Client: The target is an amino acid adenylation domain protein from Gammaproteobacteria, possibly just one domain of it: MSNDKAILPSEIEKNIISIWRTVLNNPKVSIQENFFDAGGNSLLMSKVYREIKNKMESPISIVDLFQYPTVQMLSKRISEIHAGKSSSKK

The starting design is an 89-residue minibinder: MKLKLVLEYIRAEDSDADRLVELFIQFMEELGPLSERAREAVRSMASDPDFRELLRALKDLFRKGDYRLARRIITEFYRGVLEEVEAEQ

What is the site like?

Consultant: It is mostly helical, with hydrophobic and aromatic target residues such as Phe36, Leu43, Tyr49, Ile62, Val63 and Phe66 among polar ones such as Asn41, Ser42, Ser46 and Arg50. All structures and binding outcomes here are computed, not measured.

Client: Is E83M an improvement over the starting design?

Consultant: No, it is predicted to be on par. In binder helix 5, Glu83 and its replacement both only graze target Asn41. Binder Asp48 gains a salt bridge to target Arg50, without evident benefit.

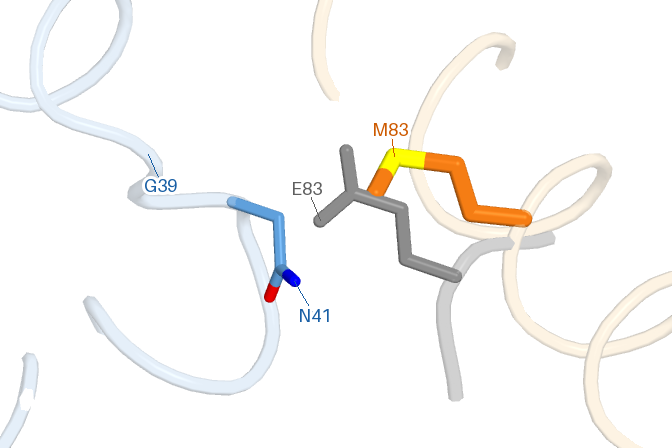
E83M near target Gly39 and Asn41, with the old side chain gray, the new one orange and target residues blue. In every panel, a dashed line is a polar contact in that particular model; the discussion ignores those that don't recur across predictions.

Client: Does L69A weaken or strengthen the grip?

Consultant: It weakens the predicted grip. Leu69, in binder helix 5, rests against target Val63 and Phe66, and with alanine the binder cannot be placed reliably. A methyl group is probably too short to cover that hydrophobic patch.

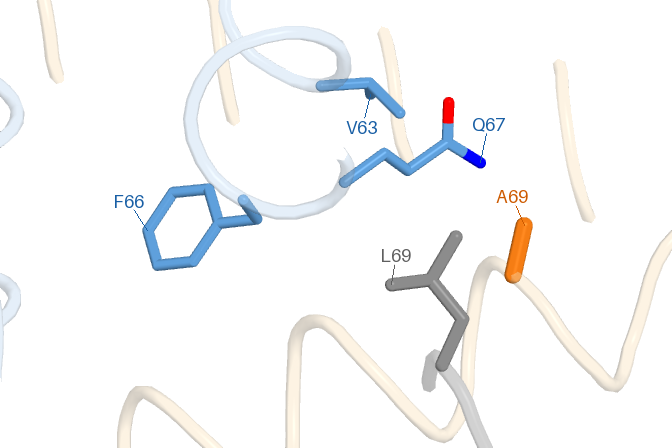
L69A with target Val63, Phe66 and Gln67.

Client: What is the effect of F77R?

Consultant: Negative, as modelled. Phe77, in binder helix 5, lies against target Ser42 and Phe66, while the arginine variant has no dependable pose. Putting a charge in place of that ring is likely costly.

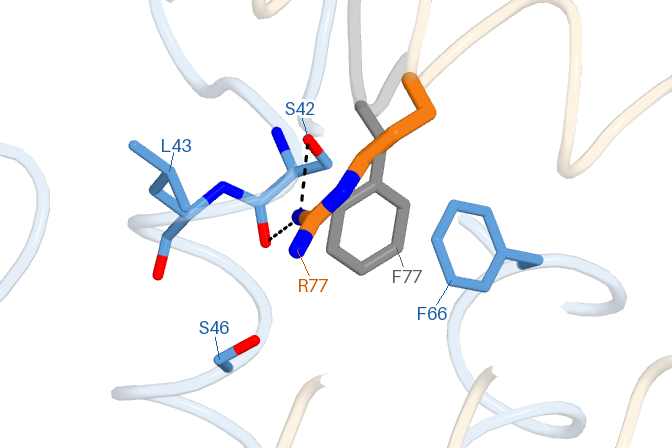
F77R with target Ser42, Leu43, Ser46 and Phe66.

Client: True or false: D50V strengthens binding.

Consultant: True, predicted binding improves, and the mutation is kept. Asp50, in binder helix 4, forms a salt bridge with target Lys53. Valine instead nestles against target Ser46, Tyr49 and Arg50, and binder Asp48 pairs with that arginine. The ring and carbon stretches of these polar residues apparently suit a compact hydrophobic neighbor.

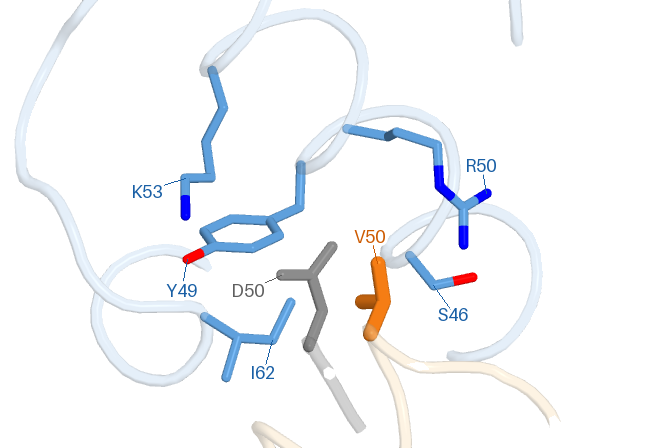
D50V with target Ser46, Tyr49, Arg50 and Lys53.

Client: True or false: relative to the best design so far, R72M would favor binding.

Consultant: False; it is expected to disfavor binding. At this position in binder helix 5, both side chains merely brush target Phe66, so the contacts do not explain the loss.

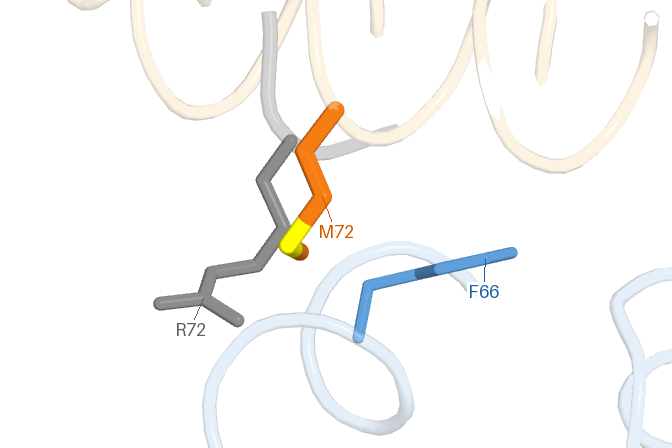
R72M with target Phe66.

Client: Is G80T an improvement over the best design so far?

Consultant: Yes, a predicted improvement, and it carries forward. Gly80, in binder helix 5, hardly reaches target Asn41 and Ser42. Threonine fits against both, plus Leu43, and hydrogen-bonds to the side chain and backbone of Ser42. The backbone of binder Phe77 also gains a bond to that serine. A small side chain with a hydroxyl seems to fill the space while satisfying its polar groups.

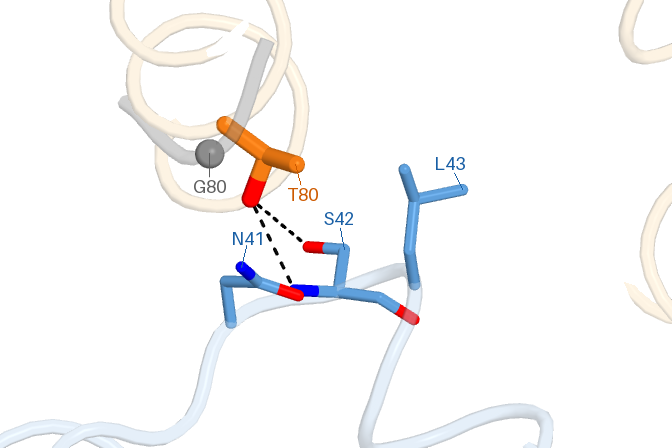
G80T with target Asn41, Ser42 and Leu43.

Client: Do E53A and L54V together weaken or strengthen the grip?

Consultant: They weaken the modelled grip greatly. In binder helix 4, Glu53 leans on target Tyr49 and hydrogen-bonds to it, whereas alanine just skims target Ile62. Binder Leu54 meets target Ile62 and Phe66, but valine reaches only Ile62. Binder Thr80 also loses its packing on target Ser42. Either shortened side chain, or both, could be responsible.

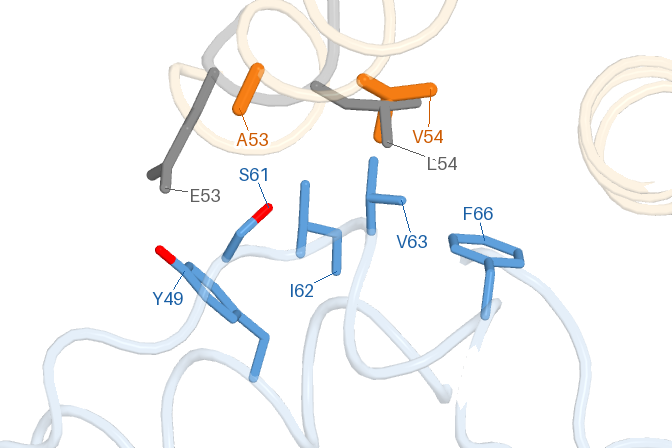
E53A and L54V with target Tyr49, Ile62 and Phe66.

Client: What is the effect of V50W with A57W?

Consultant: Strongly negative, in the prediction. Both sit in binder helix 4. Trp50 keeps valine's contacts with target Ser46 and Ile62 but loses Tyr49 and Arg50, and binder Glu53 stops packing against Tyr49. Trp57 presses on target Ser61 and Val63, where alanine only grazes Val63. The added bulk may disturb the fit, though this step cannot single out either ring.

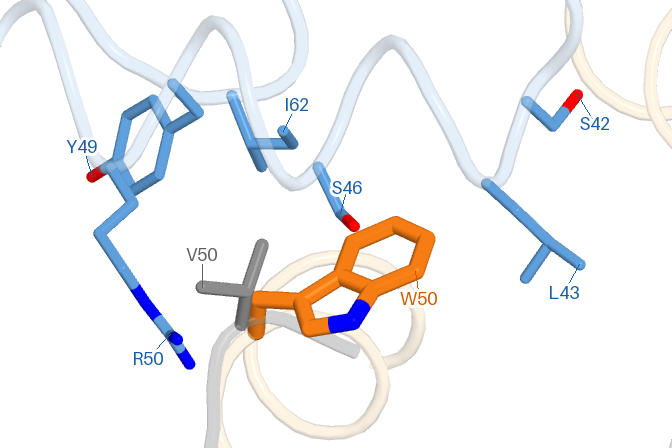
V50W with target Ser46, Tyr49, Arg50 and Ile62.

Client: True or false: E76Y strengthens binding.

Consultant: False; computed binding gets weaker. In binder helix 5, either residue lies against target Phe36 and Phe66 and bonds through its backbone to target Ser42. These unchanged contacts leave the decline unexplained.

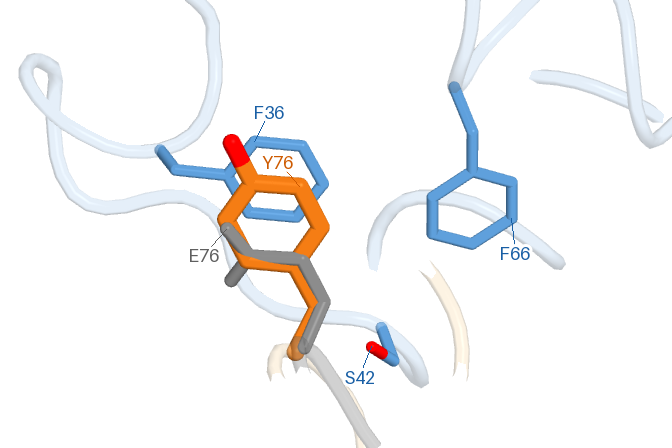
E76Y with target Phe36, Ser42 and Phe66.

Client: True or false: E76R with F77W would favor binding over the best design so far.

Consultant: True, by prediction, and both are kept. Binder Arg76 retains glutamate's contacts. Binder Trp77 preserves the packing and backbone bond to target Ser42, but trades target Phe66 for Leu43. Binder Val50 and Leu69 lose touch with target Ile62 and Phe66, respectively. The larger ring may cover Leu43 usefully, but the credit belongs to the pair.

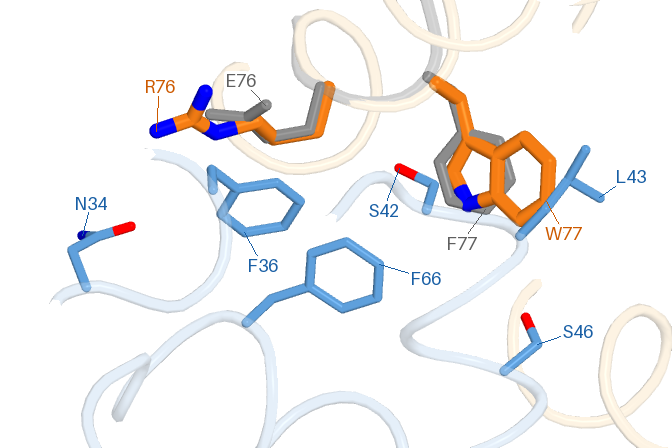
E76R and F77W with target Phe36, Ser42, Leu43 and Phe66.

Client: Is W77L an improvement on that design?

Consultant: No, it is a predicted setback. Leucine touches target Ser42 and Phe66 but gives up Leu43 and the backbone bond to Ser42, although binder Val50 regains target Ile62. Together with F77R, this suggests the position prefers a broad aromatic side chain.

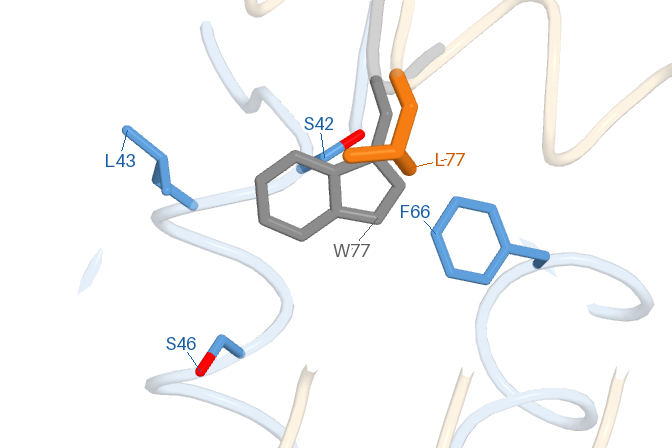
W77L with target Ser42, Leu43, Ser46 and Phe66.

Client: Do V50I and R76A together weaken or strengthen the grip?

Consultant: Neither, the modelled grip is essentially unchanged, so they are not kept. Binder Ile50 holds target Tyr49 but loses Ser46 and Arg50, and binder Asp48 loses its salt bridge. Binder Ala76 keeps arginine's contacts, hinting that the long side chain is dispensable, though the mutations could offset each other.

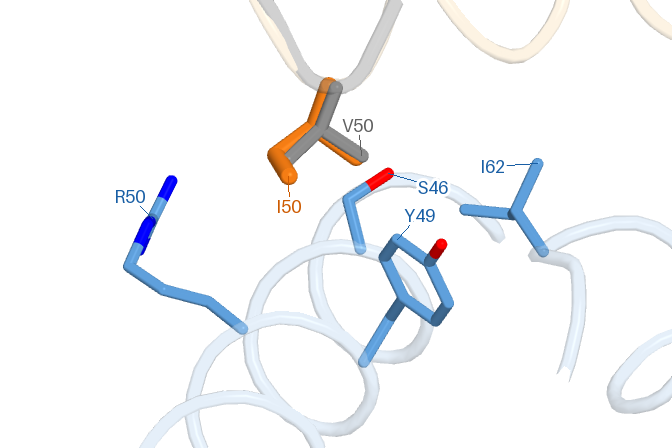
V50I with target Ser46, Tyr49, Arg50 and Ile62.

Client: What is the effect of L58V with I74V?

Consultant: Neutral, as computed. These positions in binder helices 4 and 5 make no consistent target contact before or after, and the original residues stay.

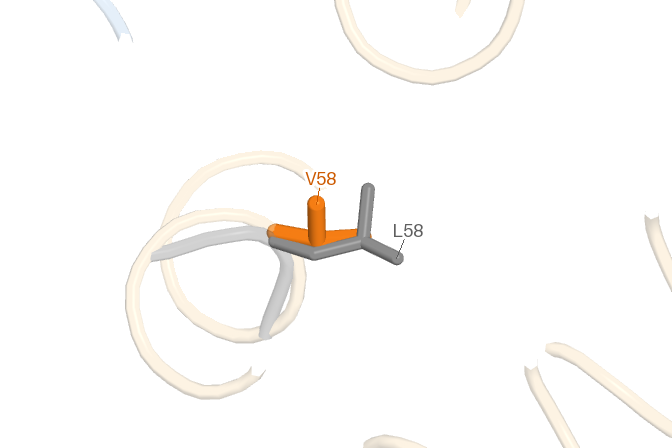
L58V, with no target residue near enough to draw.

Client: True or false: E88R strengthens binding.

Consultant: False; predicted binding is essentially unchanged. This binder loop position has no lasting contact with the target whichever charge it carries, and Glu88 stays.

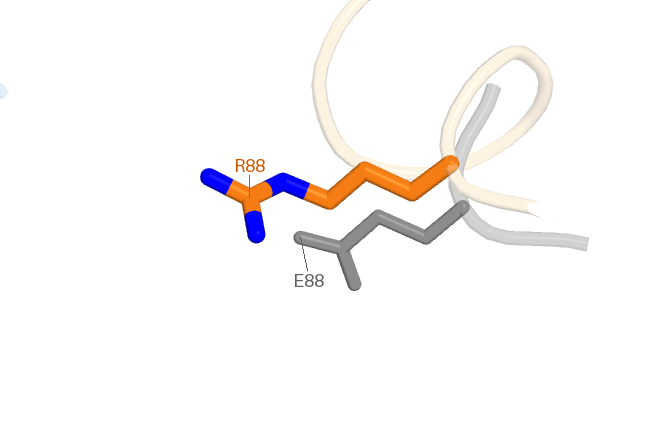
E88R, with no target residue near enough to draw.

Client: True or false: relative to the best design so far, E84Q would favor binding.

Consultant: False; binding is expected to be about the same, so Glu84 stays in binder helix 5. Glutamine still rests on target Leu43 but drops the hydrogen bond to target Asn41, which apparently contributes little.

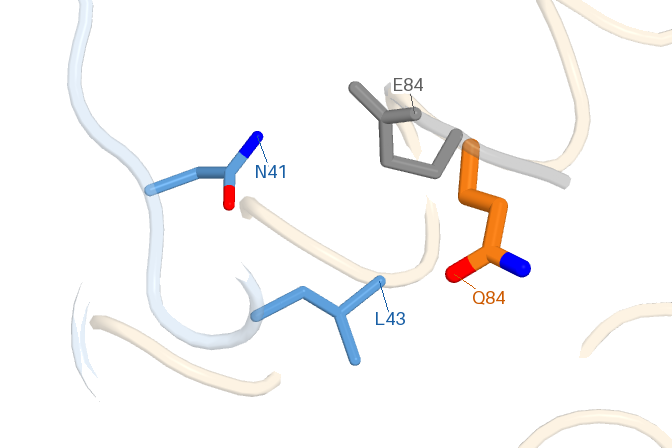
E84Q with target Asn41 and Leu43.

Client: Is I73E an improvement over the best design so far?

Consultant: No, it is predicted to be far worse. Ile73, in binder helix 5, sits against target Phe66, and the glutamate variant yields no trustworthy pose. Burying a negative charge against that ring probably costs water contacts that nothing replaces.

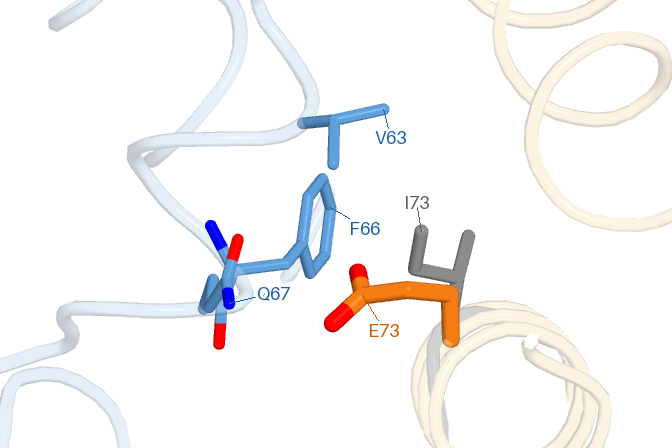
I73E laid onto the earlier design's pose, with target Val63, Phe66 and Gln67.

Client: Does T80L weaken or strengthen the grip?

Consultant: It weakens the computed grip. Leucine meets target Phe36 instead of Asn41, Ser42 and Leu43. The hydrogen bonds from binder positions 76, 77 and 80 to target Ser42 vanish, and binder Trp77 loses target Leu43. New contacts, including binder Trp77 with target Met45, do not compensate. Leucine lacks the hydroxyl and is probably too large for threonine's niche.

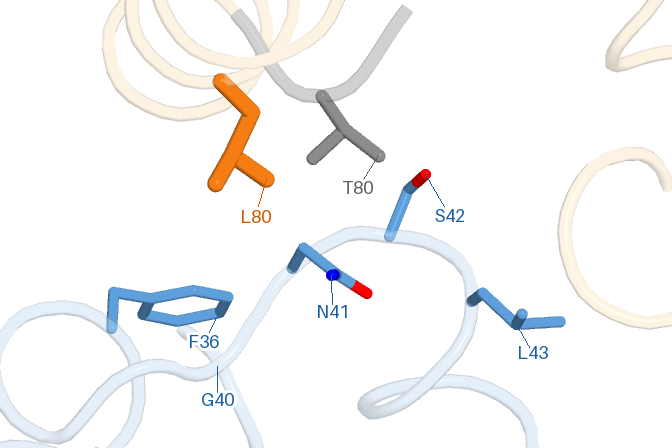
T80L with target Phe36, Asn41, Ser42 and Leu43.

Client: What is the effect of R72M on the best design so far, now that it carries Arg76, Trp77 and Thr80?

Consultant: Neutral, in this prediction, and Arg72 stays. Here it hydrogen-bonds to the backbone of target Phe66. Methionine packs against Phe66 instead, while binder Leu54 loses that contact, so the changes may cancel. The same mutation fares worse in the earlier step, which suggests that context matters.

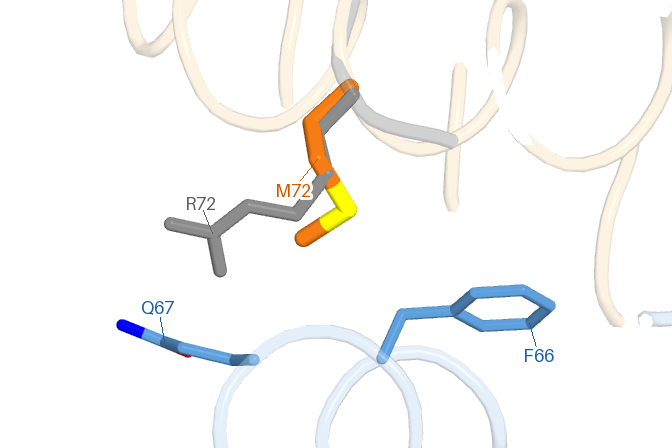
R72M with target Phe66 and Gln67.

Client: Which design is best overall?

Consultant: The one carrying D50V, E76R, F77W and G80T. It is predicted to bind far better than the start, with a confidently modelled interface: MKLKLVLEYIRAEDSDADRLVELFIQFMEELGPLSERAREAVRSMASDPVFRELLRALKDLFRKGDYRLARRIITRWYRTVLEEVEAEQ

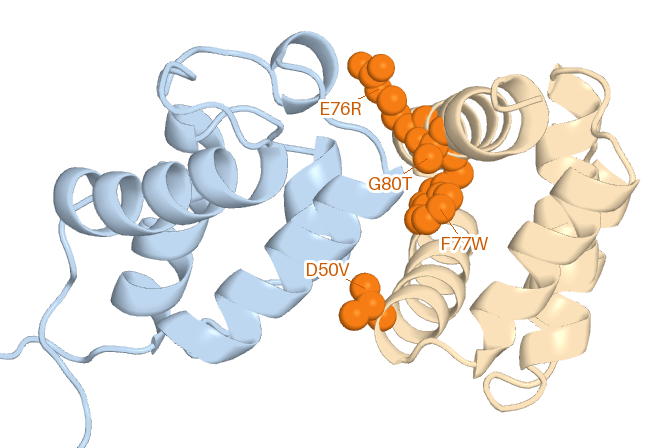
The final complex, with the target pale blue, the binder pale orange and side chains that differ from the start as orange spheres.

Client: What does this target want from a binder?

Consultant: The predictions favor hydrophobic cover for target Ile62, Val63 and Phe66, supplied by binder Leu54, Leu61, Leu69 and Ile73. Around target Ser42 and Leu43, they favor an aromatic ring at binder position 77 and a small, hydrogen-bonding threonine at 80. Beside target Tyr49 and Arg50, they favor a compact hydrophobic residue at binder position 50, with binder Glu53 and Asp48 as polar partners. Binder positions 83, 84 and 88 tolerate the mutations tried.

They disfavor glutamate at binder position 73, alanine at 69, tyrosine at 76, arginine or leucine at 77 and leucine at 80, as well as shortening 53 and 54 together or placing tryptophans at both 50 and 57.